The target is SlyD, an FKBP-type peptidyl-prolyl cis-trans isomerase from Olivibacter, and the starting design is a 65-residue minibinder.

Target sequence: MRIESDKVVTLRYSMFNGKDELIENMLAGPAIRYMHGAGKILPALEDQLNGMLAGEERTIWLNKDDYPGELDDDFRVEIIIDEVRPATDEELKNGIAEQTVREDVCGDDCIC

Starting design: DDPYFTALKELRKLYKELIKKSEGEEELKKEVKALIVRAFLFKSEDNENKMEELIKKVEKILEKQ

This is the structural model for those sequences.
């Protein structure tokens, strides 16, 4: 299933500055979950993620000259797509991806 | 007039002052910088709440400078 409008995307990332220094590592942290095409992510980022599959990775470059007044450095964002699924009817009505875990698989300690 | 982008604009302003006026607070500077970029890329309620938290924290530190 490819990323496109009305899909809910789960991704993780790491981010580096213009000196190639790690600014943020969200690979082990909470994943980002959003509805594609709903204005929840930067449009340029949305365009680059469009058509990707779960398990794919992409490097996104942010140049400060393209975002005057918004960024004061260059950044490199390494994105990993964890999941692509259709939005539910409720999510489509609201334009908001549900943030609760929807996996059938629970750990040994999970009560589900 | 969107509270999310109003907060992001305020946090950017405070970050510039933090860099100019504070000689310490390197962990806070890193945290604020990362959040500015994260909030710019990904609009979310979590990021809005975190921005509001850091705005208050940076303002308090700048009052002591």
């Amino acid at each position: 299933m490819r990323i496109e409008s009305d899909k809910v995307v789960t991704l993780r990332y790491s981010m580096f500055n213009g000196k190639d220094e790690l600014i943020e590592n969200m690979l082990a942290g909470p994943a980002i979950r959003y509805m594609h095409g709903a204005g929840k992510i930067l449009p340029a980022l949305e365009d680059q993620l469009n058509g990707m599959l779960a398990g794919e990775e992409r490097t996104i470059w942010l140049n400060k000259d393209d975002y005057p007044g918004e960024l004061d450095d260059d950044f490199r964002v390494e994105i990993i797509i964890d999941e692509v699924r259709p939005a539910t009817d409720e999510e489509l009505k609201n334009g908001i991806a549900e943030q609760t875990v929807r996996e059938d698989v629970c750990g040994d300690d999970c009560i589900c | 007039d969107d509270p999310y982008f109003t907060a992001l604009k305020e946090l950017r302003k405070l970050y510039k002052e933090l860099i100019k006026k504070s000689e310490g607070e390197e962990e806070l500077k890193k945290e604020v910088k990362a959040l500015i970029v994260r909030a710019f890329l990904f609009k979310s309620e979590d990021n809005e709440n975190k921005m509001e938290e850091l705005i208050k924290k940076v303002e308090k530190i700048l009052e002591k400078q």

The binder sits on the target mainly through its second helix and the following loop. Its Val37, Phe40, Leu41 and Phe42 meet a largely hydrophobic surface, while Lys33 and Arg38 form salt bridges with target Asp73 and Glu24. From the first helix, Arg12 reaches target Glu70. All structures and outcomes here are model predictions, untested by experiment. Every swap is in the binder, and each round is compared with the best design so far.

## Round 1: positions 12 and 42

Arg12Leu with Phe42Ile comes out as a loss for predicted binding. The binder's Phe42, in the loop, packs against target Leu11, Tyr13, Ile32, Ile41 and Leu45, whereas the smaller isoleucine reaches only Ile32. Leu12 touches target Glu70 and Leu71 but cannot keep arginine's hydrogen bond to the Glu70 backbone. Either loss could matter, and the starting design stays.

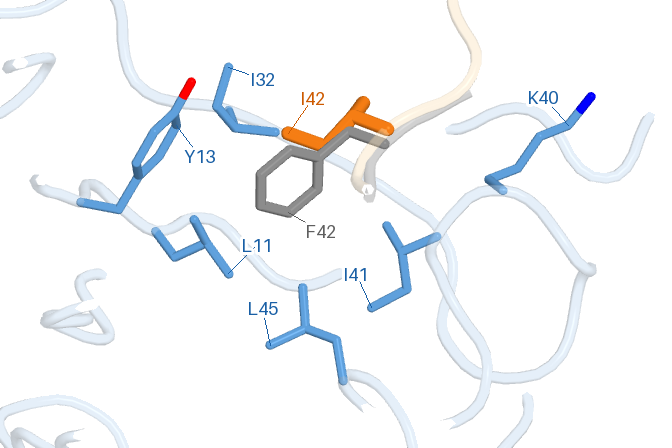
Phe42Ile near target Leu11, Tyr13, Ile32, Ile41 and Leu45, with the old side chain gray, the new one orange and target residues blue. These views use one predicted model apiece and draw its polar contacts as dashes; the text follows the consensus of the predictions, so the two can differ.

## Round 2: positions 34 and 38

For Ala34Met and Arg38Phe, both in the second helix, the prediction is reduced binding. Met34 adds packing against target Ile23. Phe38 keeps target Tyr13 and gains Ile32, but gives up the salt bridge with Glu24. The added hydrophobic contact apparently does not repay the lost charge pair.

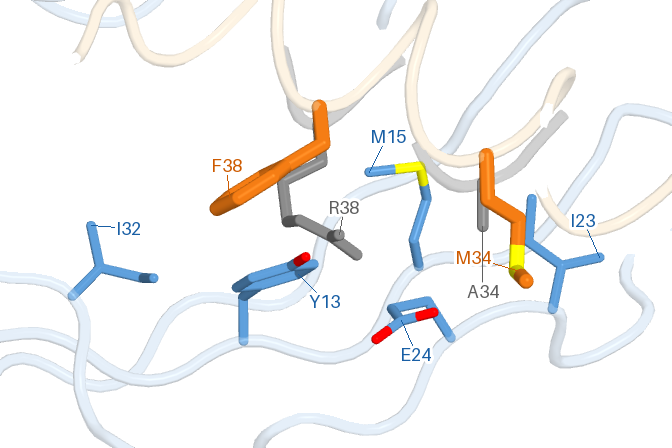
Arg38Phe and Ala34Met beside target Tyr13, Ile23, Glu24 and Ile32.

## Round 3: positions 13 and 33

The computed verdict on Lys13Ser with Lys33Gln is improved binding, and both are carried forward. Position 13 has no steady target contact before or after. Gln33 trades the salt bridge with target Asp73 for a hydrogen bond to Asn17 and packing on Ile23, while keeping Phe75. Binder Lys30 and Ala34 also gain contact with Ile23, so a closer fit there may contribute.

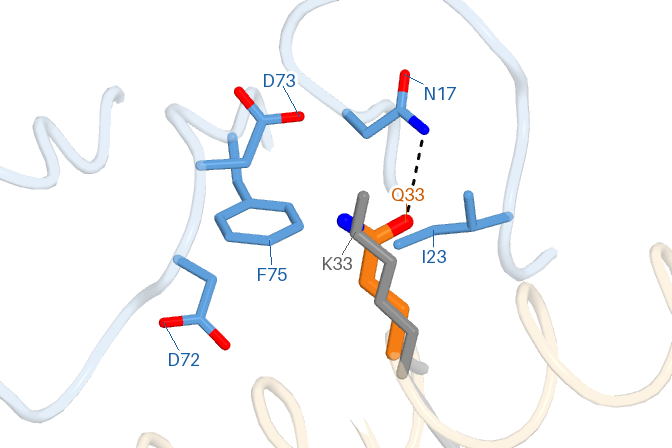
Lys33Gln among target Asn17, Ile23, Asp73 and Phe75.

## Round 4: positions 33 and 40

Here Gln33Lys and Phe40Met are examined, and predicted binding is diminished. Lys33 recovers the salt bridge with target Asp73 but loses Asn17 and Ile23. Met40 retains target Leu42, Tyr67 and Leu71 but not Glu70, and a flexible chain may fill this site less well than a flat ring. Their separate effects are unresolved.

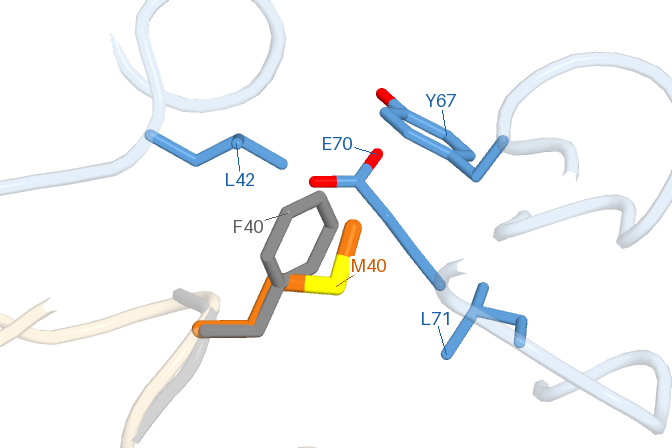
Phe40Met beside target Leu42, Tyr67, Glu70 and Leu71.

## Round 5: positions 16 and 38

Lys16Arg with Arg38Tyr counts as a setback for modelled binding. In the first helix, Arg16 forms a salt bridge with target Asp72 where lysine had no steady contact. Tyr38, like phenylalanine earlier, packs on target Tyr13 and Ile32 and abandons Glu24. Binder Phe42 also loses Tyr13, making position 38 the likelier source of the decline.

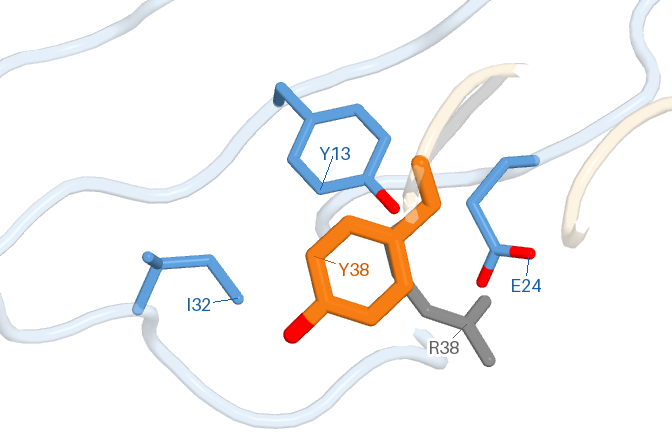
Arg38Tyr near target Tyr13, Glu24 and Ile32.

## Round 6: positions 34 and 40

With Ala34Ser and Phe40Tyr, the prediction is weaker binding. Ser34 keeps alanine's contacts with target Ile23 and Glu24, although serine generally supports a helix less well. Tyr40 loses target Leu71, perhaps because accommodating its hydroxyl shifts the ring. Binder Gln33 also loses its hydrogen bond to target Asn17.

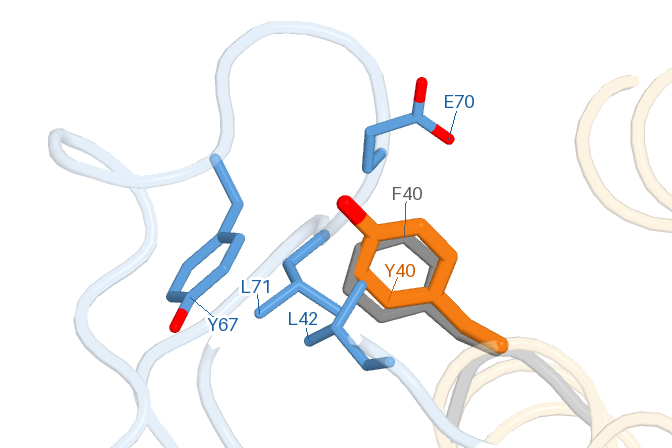
Phe40Tyr beside target Leu42, Tyr67, Glu70 and Leu71.

## Round 7: positions 37 and 38

The verdict on Val37Leu with Arg38Asn is reduced predicted binding. Leu37 meets the same target residues as valine, Met15 and Phe75, so its extra bulk finds no new partner. Asn38 hydrogen-bonds to target Tyr13 and Glu24 and touches Met15, but these neutral contacts may be a poor substitute for arginine's salt bridge.

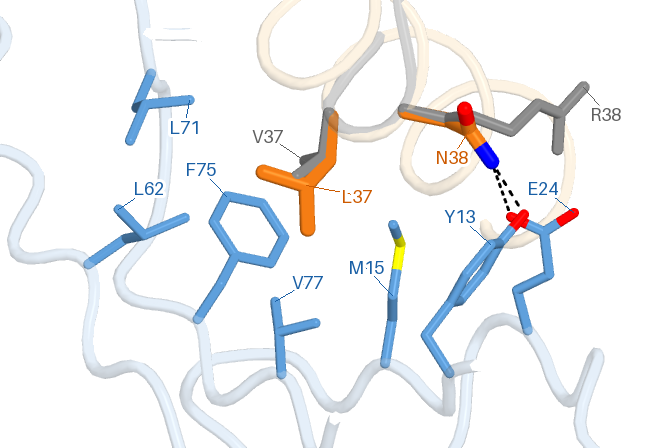
Val37Leu and Arg38Asn near target Tyr13, Met15, Glu24 and Phe75.

## Round 8: positions 12 and 42

When Arg12Gln and Phe42Glu are tested together, computed binding falls. Gln12 still hydrogen-bonds to target Glu70 but lacks the salt bridge that Arg12 makes in the best design so far. Glu42 retains only target Ile41 from the ring's partners and brings a charge to a hydrophobic patch, which is probably costly. Binder Arg38 also loses target Glu24.

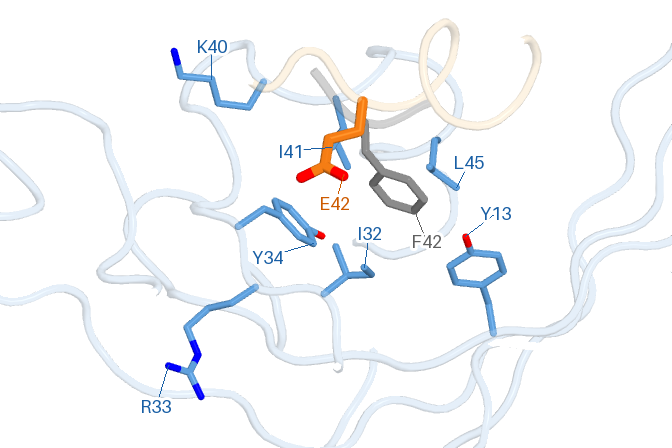
Phe42Glu near target Tyr13, Ile32, Ile41 and Leu45.

## Round 9: positions 12 and 15

Arg12Leu with Tyr15Ile amounts to a large loss for predicted binding. Leu12 exchanges all of arginine's interactions with target Glu70 for packing on Leu71. Position 15 only grazes the target, at Asp72 before and Leu71 after. Binder Phe40 loses target Glu70, and Gln33 loses target Asn17 and Ile23, suggesting that these first-helix swaps also disturb the second helix's seating.

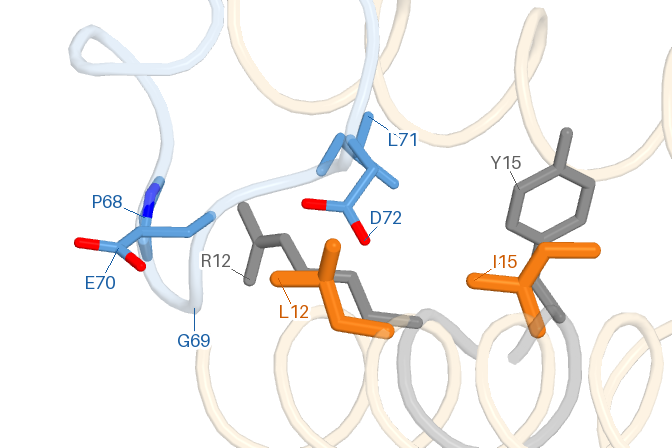
Arg12Leu and Tyr15Ile beside target Gly69, Glu70, Leu71 and Asp72.

## Round 10: positions 38 and 41

For Arg38Leu and Leu41Tyr, the model predicts much weaker binding. Leu38 keeps target Tyr13 but loses Glu24. Tyr41 preserves leucine's backbone hydrogen bond to target Leu42 and its packing on Leu42, Leu45 and Leu62. A larger, more polar ring may strain that hydrophobic site, though the contacts alone do not explain the size of the drop.

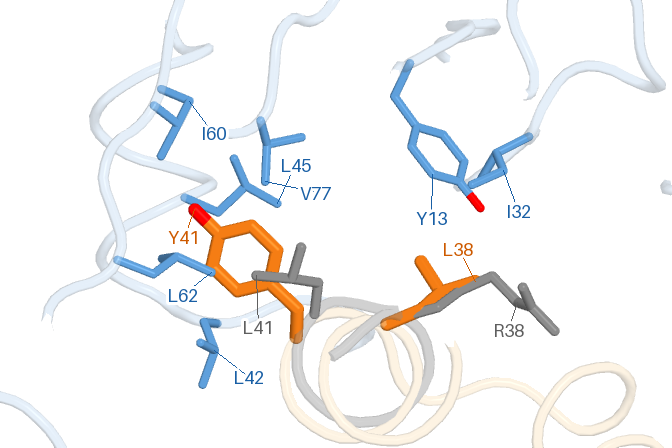
Leu41Tyr and Arg38Leu near target Tyr13, Leu42, Leu45 and Leu62.

## Round 11: positions 16 and 30

The modelled verdict on Lys16Arg with Lys30Thr is improved binding, and both are kept. Arg16 adds a salt bridge with target Asp72 and a hydrogen bond to the Gly69 backbone, which binder Arg12 now also reaches. In the second helix, Thr30 keeps target Ile23 but drops Glu21, and binder Gln33 loses its hydrogen bond to target Asn17.

A firmer hold on the acidic target loop is a plausible explanation, although neither swap is isolated. The result also supports attributing the round 5 decline to Arg38Tyr.

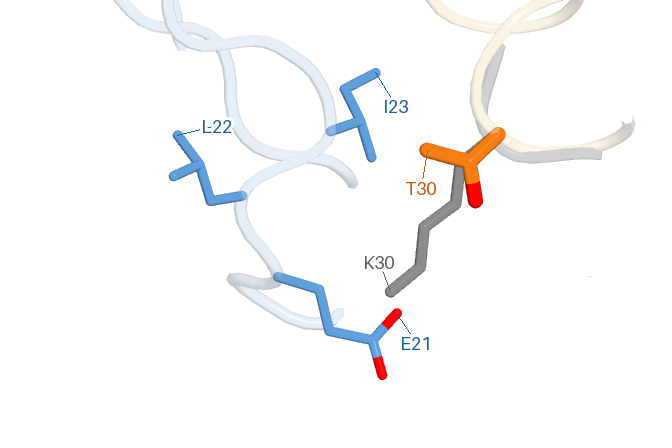
Lys30Thr beside target Glu21, Leu22 and Ile23.

## Round 12: positions 12 and 38

Here Arg12His and Arg38Tyr are examined, and predicted binding is sharply diminished. His12 hydrogen-bonds to target Asp72, but this shorter, mostly neutral residue loses the Glu70 salt bridge and the bonds to the Gly69 and Glu70 backbone. Tyr38 again exchanges target Glu24 for Ile32. Losing charge pairs at separate sites may account for the large effect.

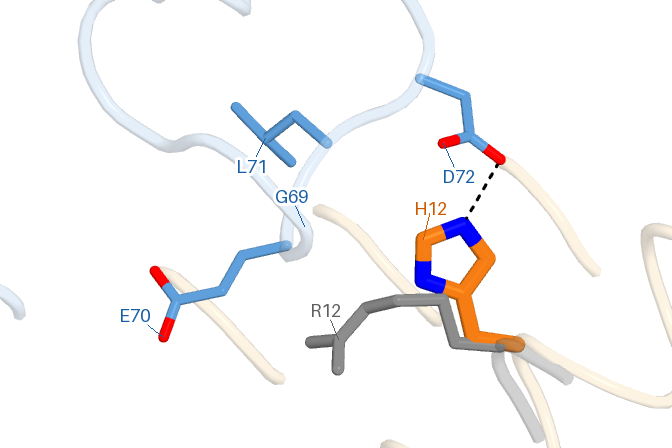
Arg12His beside target Gly69, Glu70, Leu71 and Asp72.

## Round 13: positions 30 and 37

Thr30Met with Val37Tyr registers as a large loss for computed binding. Met30 packs on target Ile23 as threonine does. Tyr37 keeps target Met15 and Phe75 and adds Ile23, Leu71 and a hydrogen bond to the Asp73 backbone. However, binder Arg12 loses its salt bridge, while Gln33 and Leu41 lose packing on target Phe75 and Leu42, respectively. The bulky ring seems to gain contacts by displacing its neighbors.

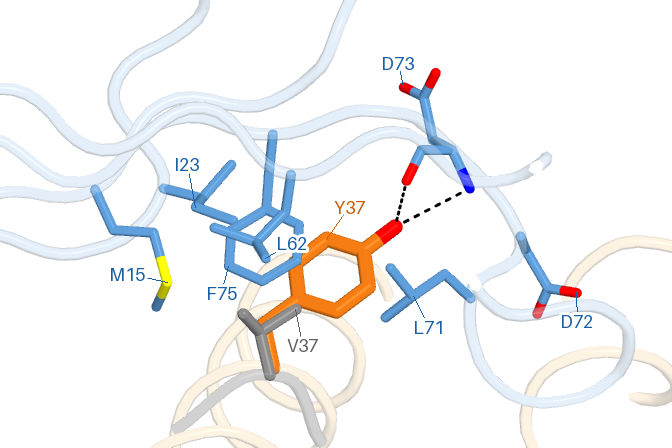
Val37Tyr among target Met15, Ile23, Leu71, Asp73 and Phe75.

## Round 14: positions 1 and 20

With Asp1Ser and Lys20Arg, the prediction is enhanced binding, and both join the best design so far. Neither the N-terminal residue nor position 20 in the first helix has steady target contact before or after, so the contacts do not explain the gain. Removing a negative charge might help against this acidic target, but that is conjecture.

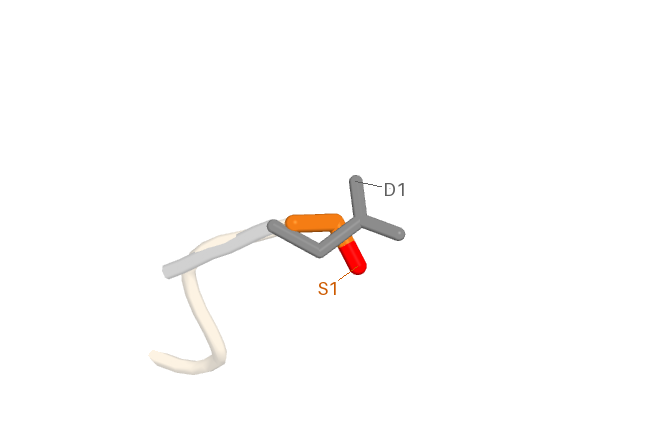
Asp1Ser, with no target residue close enough to be drawn.

## Round 15: positions 6 and 22

The verdict on Thr6Ala with Ser22Gly is essentially unchanged predicted binding. Position 6 lies in the first helix and position 22 in the loop after it. Both lack steady target contact with either side chain, which fits the neutral result, and neither swap is kept.

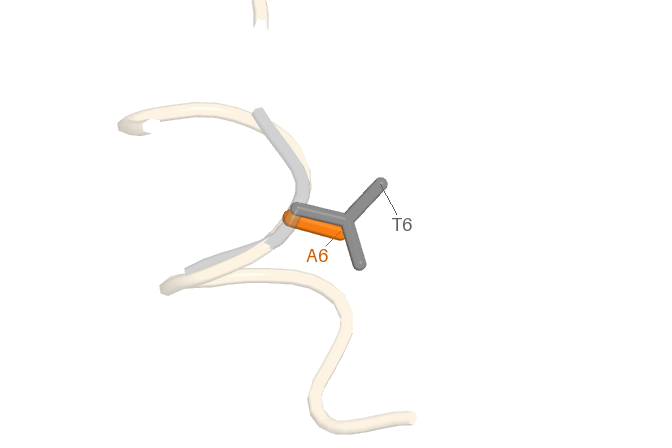
Thr6Ala, with no target residue near enough to show.

## Round 16: positions 43 and 58

When Lys43Gln and Val58Ser are tested, modelled binding is about the same, and they are not adopted. In the loop, Gln43 keeps the packing and backbone hydrogen bond with target Lys40, a bond that needs no particular side chain. Position 58, in the third helix, has no steady target contact either way.

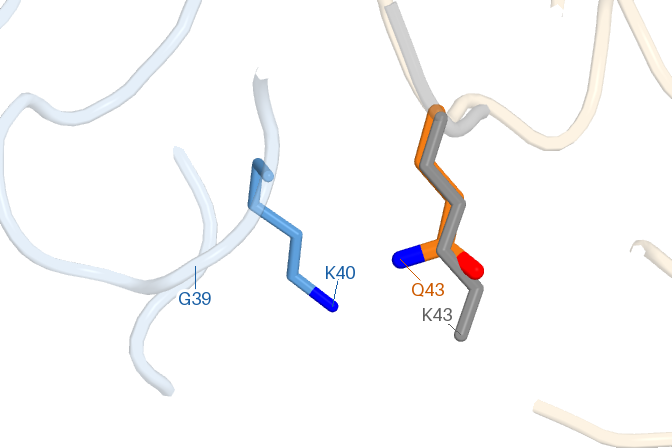
Lys43Gln beside target Gly39 and Lys40.

## Round 17: positions 33 and 42

Gln33Met with Phe42Asp comes out as a severe loss for predicted binding. The model cannot place this variant reliably, so no new contacts can be assigned. Gln33 previously packed on target Ile23 and Phe75, and Phe42 covered the patch around Tyr13 and Ile32. A short, charged aspartate on that hydrophobic surface is the likelier cause, consistent with the glutamate result.

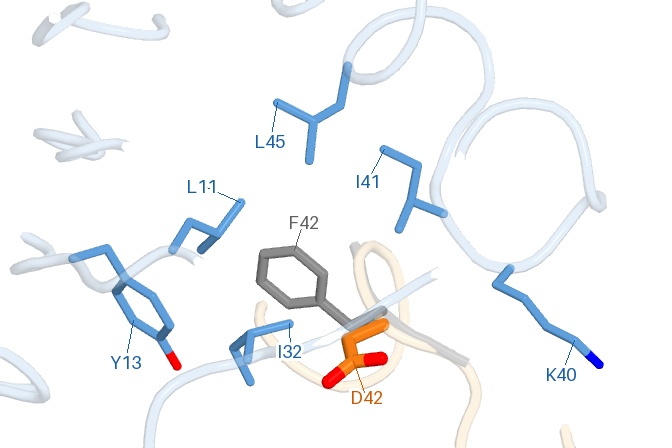
Phe42Asp, laid onto the earlier design's pose, near target Leu11, Tyr13, Ile32, Ile41 and Leu45.

## What the predictions favor

The overall best design comes from round 14 and carries Asp1Ser, Lys13Ser, Lys16Arg, Lys20Arg, Lys30Thr and Lys33Gln. Its interface is modelled with confidence, and its predicted binding is far better than that of the starting design.

Final design: SDPYFTALKELRSLYRELIRKSEGEEELKTEVQALIVRAFLFKSEDNENKMEELIKKVEKILEKQ

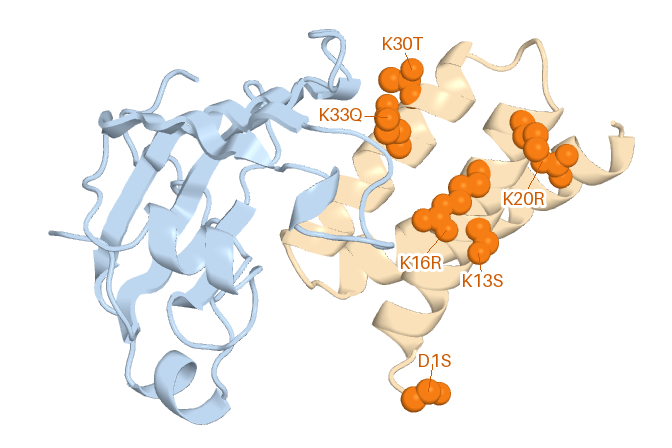
The whole final complex, with the target pale blue, the binder pale orange and side chains that differ from the start as orange spheres.

Because swaps came in pairs, the preferences at individual positions are inferences. The predictions favor a closely fitted hydrophobic center on the binder: compact Val37 against target Met15 and Phe75, Phe40 against target Leu42, Tyr67 and Leu71, Leu41 against target Leu42, Leu45 and Leu62, and Phe42 across the patch from target Leu11 to Leu45. Backbone hydrogen bonds from binder positions 41 and 43 reach target Leu42 and Lys40, and position 43 accepts either lysine or glutamine.

Around that center, the models favor long, positive side chains, with binder Arg12, Arg16 and Arg38 pairing with target Glu70, Asp72 and Glu24, respectively. Near target Ile23, they favor the uncharged Thr30, Gln33 and Ala34, even at the cost of the Asp73 salt bridge. The changes to avoid are replacing Arg12 or Arg38 with neutral residues, exchanging Phe40 for methionine or tyrosine, making position 42 smaller or acidic, and crowding position 37 or 41 with tyrosine.